The target is a bacterial AraC-type arabinose-binding/dimerisation domain-containing protein.

Target sequence: MPTTLFIDTTKLPREKTPGGGERTEILNDALAGAKNVVGTLRWLESGERFAAASSNRHQLLYLMEGEGSITLEGKTHGVTQGMGLYLGPSESATIEAAPGATLKIFHLVVPQIPKFSGAE

Starting minibinder: GRIIFSMDPLPKNFSKMTEEEFVEEIKKFFEELAEQDKGDSGKEFLKALSKEDITLTGRVLYQLYKEELKRR

Backbone model:
Amino acid sequence: MPTTLFIDTTKLPREKTPGGGERTEILNDALAGAKNVVGTLRWLESGERFAAASSNRHQLLYLMEGEGSITLEGKTHGVTQGMGLYLGPSESATIEAAPGATLKIFHLVVPQIPKFSGAE
Amino acid sequence: GRIIFSMDPLPKNFSKMTEEEFVEEIKKFFEELAEQDKGDSGKEFLKALSKEDITLTGRVLYQLYKEELKRR
Repeated sequence: MPTTLFIDTTKLPREKTPGGGERTEILNDALAGAKNVVGTLRWLESGERFAAASSNRHQLLYLMEGEGSITLEGKTHGVTQGMGLYLGPSESATIEAAPGATLKIFHLVVPQIPKFSGAE
Repeated sequence: GRIIFSMDPLPKNFSKMTEEEFVEEIKKFFEELAEQDKGDSGKEFLKALSKEDITLTGRVLYQLYKEELKRR
């Protein structure tokens, strides 16, 4: 029953992101039956930046296409398709598309698992 | 946080991969994330993800790469 839904990303609404780029939510309960995670597709055009802000959630940013840089802990790293960035709940980073390129990112957000001494 | 080398950009044989094969590569990526983590954050990340979450993530990514190949 819970088989893969066919998702046509060209028909999903794209929203402008403050600071630059566009995004659309492609993995969630409504589209794919994902009850625990939210996945967002993001596009950055030449020189545009996305700030993955500190939050109380886990974040994974997976570079699907293109080239750019990630500034993490005060250091800037060149990154390309196939690489990823993991951020824990209190961490942040900035991602920037290379000049003349589009950077396509899958941004996975996983809700906080409460740190319970008794929940284990 | 850290930057992860998971695999080569767009698996060289992606065009010949089935969805199931690609999902297994994504599962390995998440598992490598957890094993390479210097703290507990990667393991907490994996505890937050069910097998279904990983499978659905891989299927969506597979579909996105298939769409990209059609545009080339």

All structures and binding effects here were predicted by a model, and none was measured in an experiment.

The first mutant, F29->H/L49->K/D53->E/L61->Y, underperformed the starting design in silico by a wide margin. The binder's F29, L49 and L61 had rested against the target's L60, V110 and M64/F106, respectively, while D53 hydrogen-bonded to target N36. Adding polarity and charge at those greasy contacts was a plausible problem, but the mutant could not be placed reliably enough to tell.

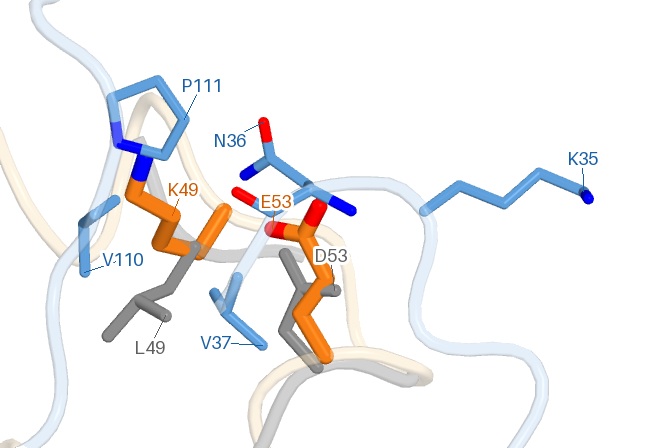
D53->E and L49->K overlaid on the earlier pose near target N36, V37 and V110, with old side chains gray, new ones orange and target residues blue. Only one of the repeated predictions is pictured each time, with dashes for its possible hydrogen bonds; a bond that most other predictions lack is treated as absent in the text.

F45->Y/L61->Q/E67->D/R71->H was computed to be strongly unfavorable. Originally, binder F45 sat among target H58, Y86 and V110, and binder E67 hydrogen-bonded to target T9. The substitutions added a hydroxyl at 45, shortened the acid at 67 and made position 61 polar. With no trustworthy pose, their effects remained unclear, and the starting design stayed the current lead.

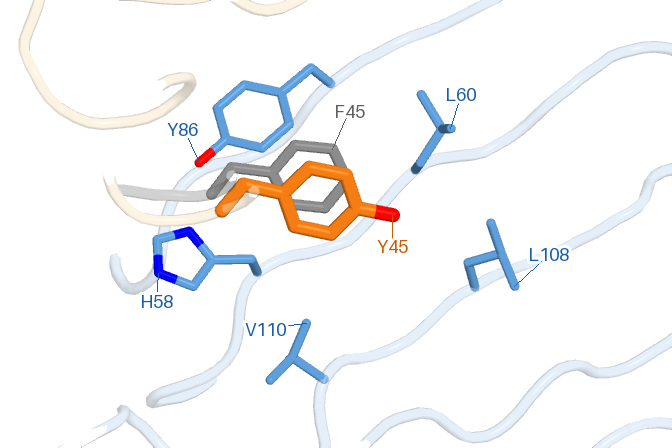
F45->Y beside target H58, L60, Y86 and V110.

With M7->L/T55->I/T57->I/L69->K, the modelled interaction hardly changed. Binder L7 gained a backbone hydrogen bond to target G82, and I57 traded target F106 for L27 and L108, while binder L33 lost touch with target Y86. Positions 55 and 69 had no lasting contacts before or after. Gains and losses may have cancelled, and nothing was kept.

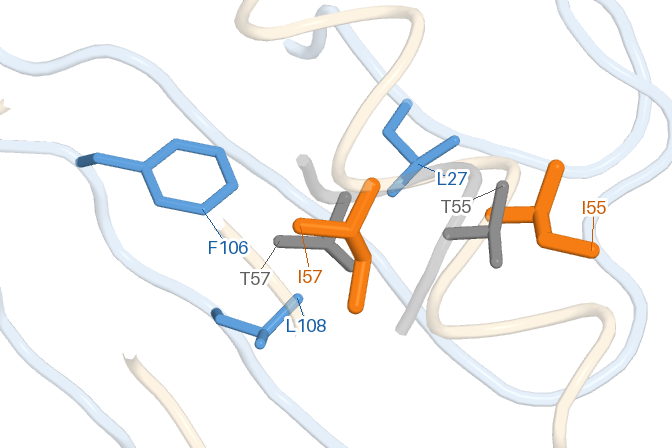
T57->I and T55->I with target L27, F106 and L108.

I3->V/D8->G outperformed the starting design in silico and became the current lead. Binder G8 formed a backbone hydrogen bond with target G82, which the aspartate had only grazed, and binder L33 reached target L60. Glycine's flexibility may have helped. However, V3 gave up contacts with target I70, L72 and H77, and nearby backbone bonds to target G84, Y86 and E91 disappeared, so the contacts do not readily explain the gain.

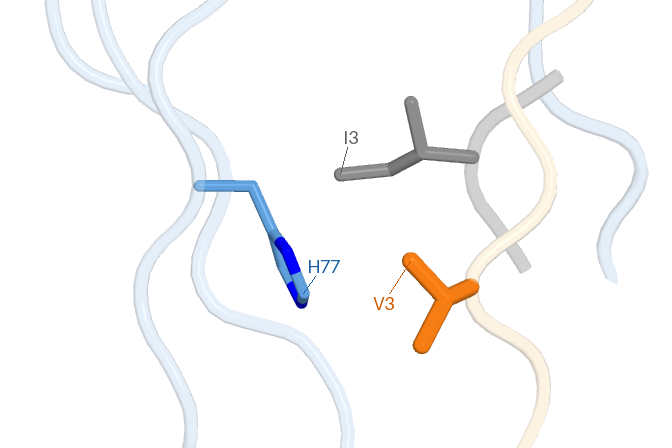
I3->V near target H77, with the old binder overlaid on the new pose.

I4->V/P9->D was computed to be roughly neutral and was set aside. Like the isoleucine before it, binder V4 only brushed the target strand around G84 and L85. D9 lost the proline's backbone hydrogen bond to target Y62, but binder F5 picked up contact with that tyrosine, perhaps compensating.

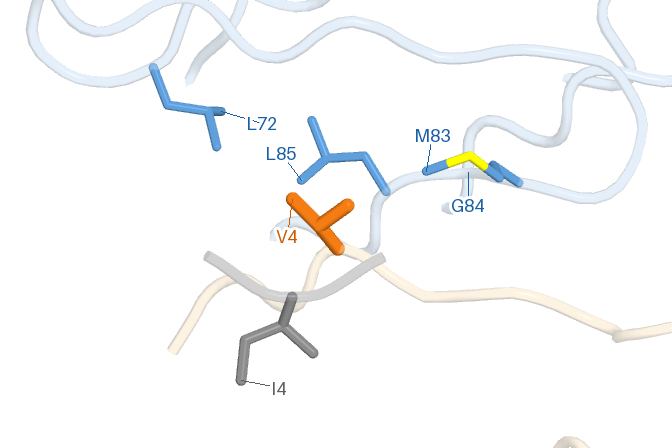
I4->V alongside target L72, M83, G84 and L85.

M7->L/G42->A/F45->M/V60->L ran level with the current lead in silico and was not adopted. Binder A42 settled against target Y86 and hydrogen-bonded to it through the backbone, while L60 extended from target I26 to I7 and L27. L7 kept its predecessor's partners, and M45 held target H58, Y86 and V110 but lost target L60. Broader contact alone brought no predicted benefit.

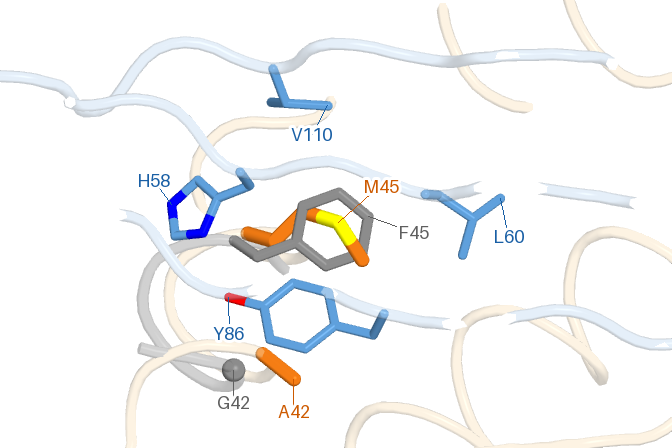
F45->M and G42->A among target H58, L60, Y86 and V110.

The modelled interaction stayed about the same with M7->F/E44->N/L56->R/R72->F, leaving the current lead in place. Binder R56 retained contact with target A34 and hydrogen-bonded to the backbone of A32 and G33, whose carbonyls are natural partners for arginine. Possibly offsetting this, binder F72 lost the salt bridge to target E65, and binder D53 let go of target N36.

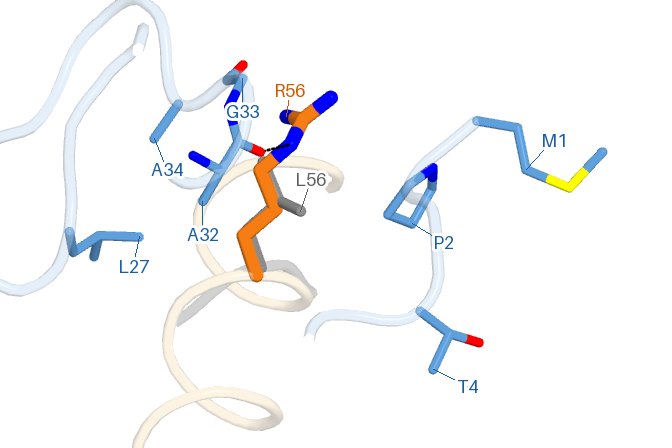
L56->R near target L27, A32, G33 and A34.

G8->D/F45->M/Q63->N/Y65->F made little computed difference and was dropped. Restoring binder D8 removed the backbone bond to target G82, which suggests that bond was not essential. The shorter N63 no longer reached target F6 or I7. F65 lost its hydrogen bond to target Y62 while keeping its packing, and binder M7 and S41 found new hydrogen bonds to target Y62 and Y86.

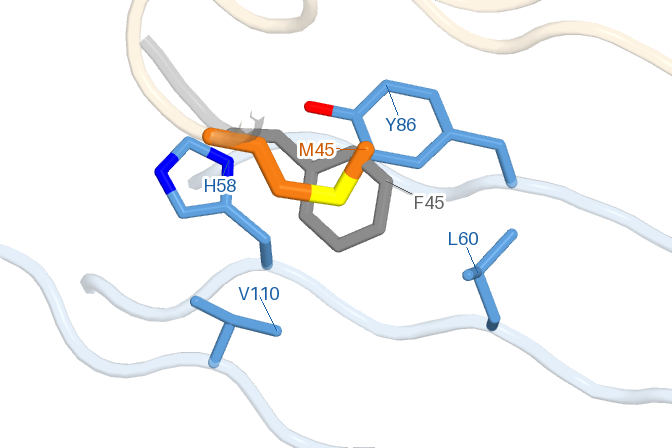
F45->M with target H58, L60, Y86 and V110.

E52->P/L61->A made the modelled interaction much weaker and was rejected. Binder L61 had covered target M64 and F106, whereas alanine reached neither, and P52 lost the glutamate's contact with target M1. Uncovering a hydrophobic patch is a likely explanation, although the proline could also have altered the start of the binder's last helix.

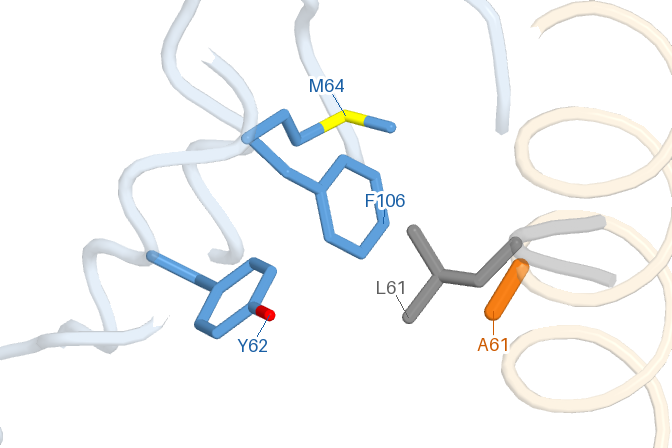
L61->A facing target Y62, M64 and F106.

In silico, L10->E/P11->A/L61->Q/E68->A underperformed the current lead badly. Binder Q61 still touched target F106 but lost M64, leaving a polar amide against a nonpolar surface. A68 could not maintain the salt bridge to target K104, and positions 10 and 11 both released target Q81. Every mutant replacing binder L61 had now fared poorly, pointing to that leucine without isolating it.

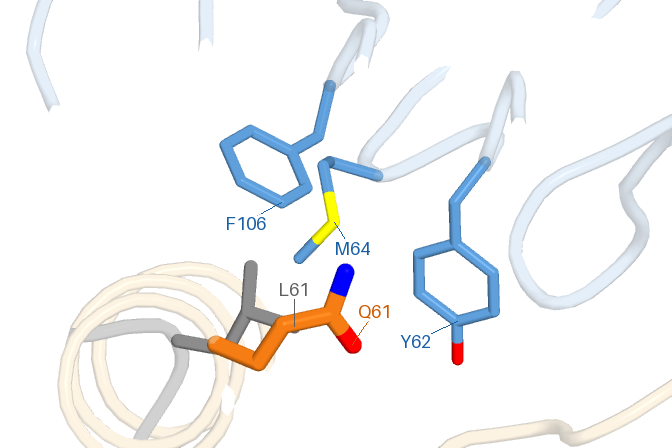
L61->Q next to target Y62, M64 and F106.

F29->P/L49->F was computed to be unfavorable. Binder F49 lay against target V37, L108 and V110, a surface the leucine had barely reached. P29, however, lost the ring's contacts with target Y62 and G84, and binder L33 parted from target L60. Proline lacks the backbone NH that sustains a helix, so disruption of the binder's second helix may have outweighed any gain at 49.

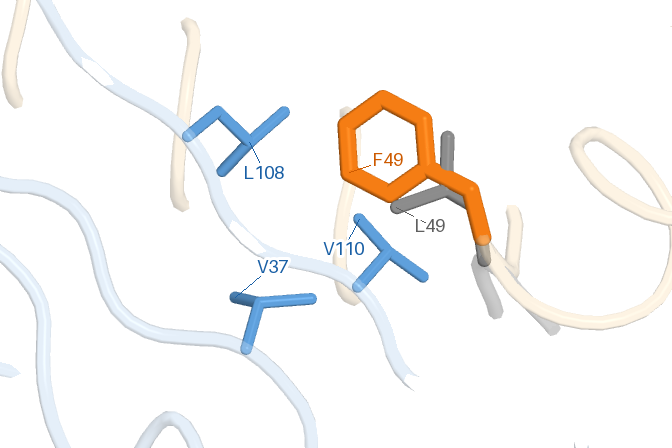
L49->F with target V37, L108 and V110.

The modelled interaction got stronger with R2->P/I4->F/F45->M/A48->I, which became the current lead. Where I4 had made only glancing contact, binder F4 nestled among target I70, L72, H77 and L85. I48 added target N36 and V110 to alanine's contact with I113. P2 surrendered a salt bridge to target E91 but lay against it and L72. Since M45 had already appeared in neutral mutants, the fuller hydrophobic packing at 4 and 48 is an attractive, though unproven, explanation.

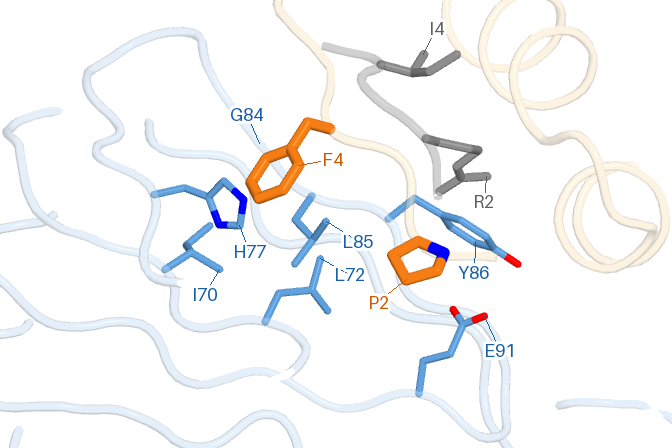
R2->P and I4->F near target I70, L72, H77, L85 and E91, with the old binder overlaid on the new pose.

F5->L/M7->A/T57->S/V60->F underperformed in silico and was discarded. Binder L5 kept its backbone bond to target G84 but lost the ring's spread across L60, Y62 and L85. A7 lost target Y62 and the bond to G82, S57 lost target L108, and F60 exchanged target L27 for I7. The smaller side chains probably left too much of the target's sheet uncovered.

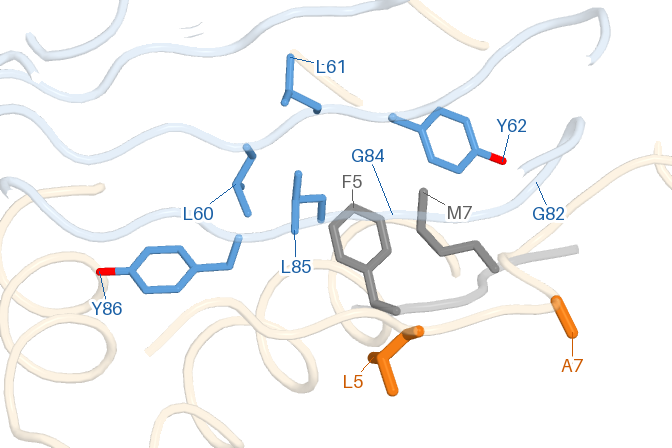
F5->L and M7->A beside target L60, Y62, G82, G84 and L85.

M7->L/G42->A was computed to be favorable and was carried forward. Binder L7 preserved methionine's contact with target Y62 and its backbone bond to G82. A42 kept its backbone bond to target Y86 and added packing against it. Alanine also suits a helix better than glycine. The same pair had been part of a neutral mutant earlier, so its benefit apparently depended on the surrounding sequence.

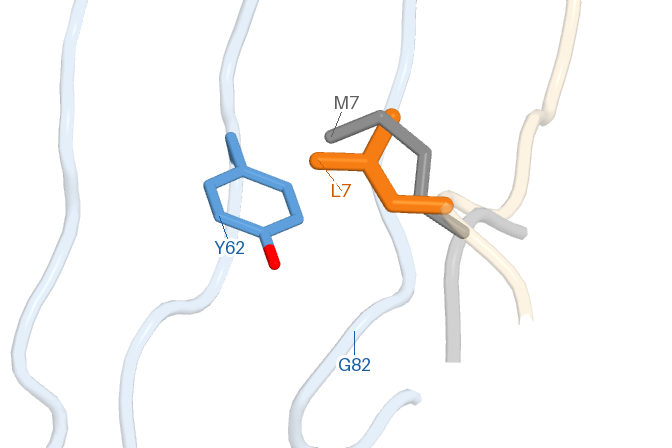
M7->L with target Y62 and G82.

P11->F/R59->Q/Y65->F/R71->K outperformed the current lead in silico and replaced it. Previously unengaged binder positions joined the interface: Q59 hydrogen-bonded to the backbone of target T3 and leaned on L5, while K71 formed a salt bridge with target E65, despite nearby K104. F65 lay against target Y62, giving up the hydrogen bond to it and contact with M64, and F11 merely skimmed target Q81. The new polar contacts may have driven the gain, but none was tested alone.

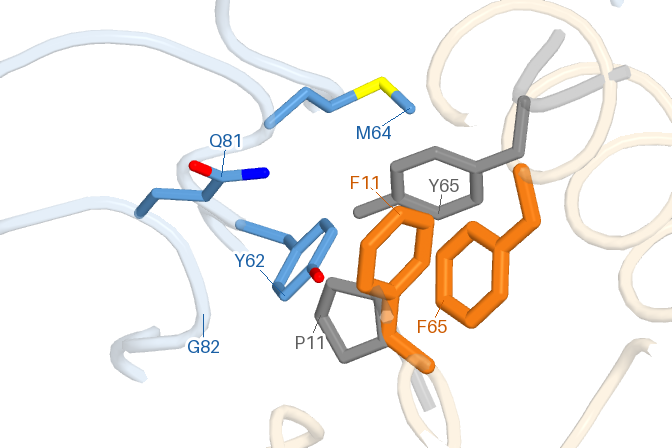
Y65->F and P11->F near target Y62, M64, Q81 and G82.

With F4->Y/S41->K/L56->T/F65->Y, the modelled interaction got weaker. Binder Y4 gained a hydrogen bond to target H77 but lost I70. K41 replaced serine's side-chain bond to target Y86 with packing against Y86 and P89, and T56 lost target A34. Y65 regained its bond to target Y62 and contact with M64. The added hydroxyls apparently did not make up for the losses.

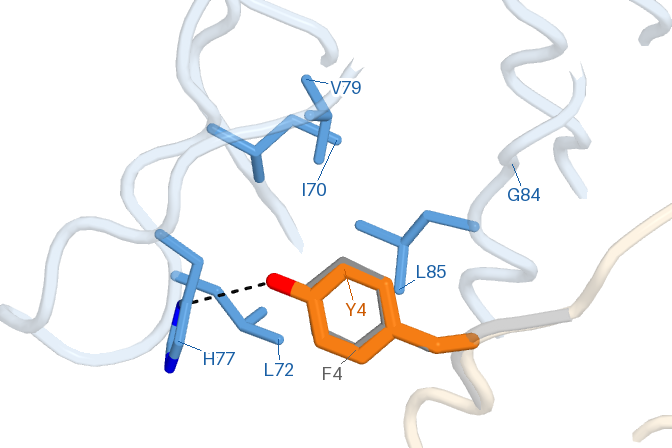
F4->Y among target I70, L72, H77 and L85.

The best design overall carried R2->P/I3->V/I4->F/M7->L/D8->G/P11->F/G42->A/F45->M/A48->I/R59->Q/Y65->F/R71->K. It far outperformed the starting design in silico, with a confidently predicted interface.

Final sequence: GPVFFSLGPLFKNFSKMTEEEFVEEIKKFFEELAEQDKGDSAKEMLKILSKEDITLTGQVLYQLFKEELKKR

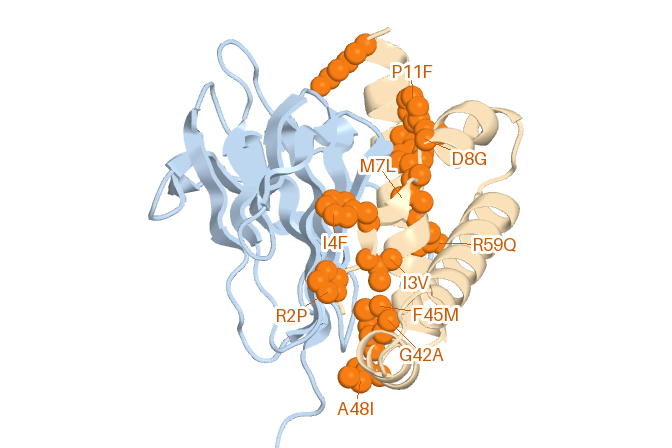
The final complex, with the target pale blue, the binder pale orange and side chains that differ from the start as orange spheres.

Against this target, the predictions favor a binder strand whose backbone pairs with target G82, G84 and Y86, supported by helices that cover the neighboring hydrophobic surface. Along that strand and its loop, they favor phenylalanine at 4 for the target's I70/L72/H77/L85 pocket, phenylalanine at 5 over target L60, and leucine at 7 against target Y62. Small binder residues at 41 and 42 suit target Y86, while binder F29, F30, M45 and I48 supply nonpolar bulk around target L60, L108 and V110.

On the last helix, the predictions favor aliphatic V60, L61 and L64 around target F106, flanked by polar partners: binder D53 for target N36, Q59 and Q63 for the target's N-terminal backbone, and E68 and K71 for target K104 and E65. Although substitutions were always tested in groups, the predictions argue most consistently against a small or polar residue at binder position 61. They also discourage proline at 29, trimming positions 5 and 7, and giving up hydrophobic packing for an extra hydrogen bond.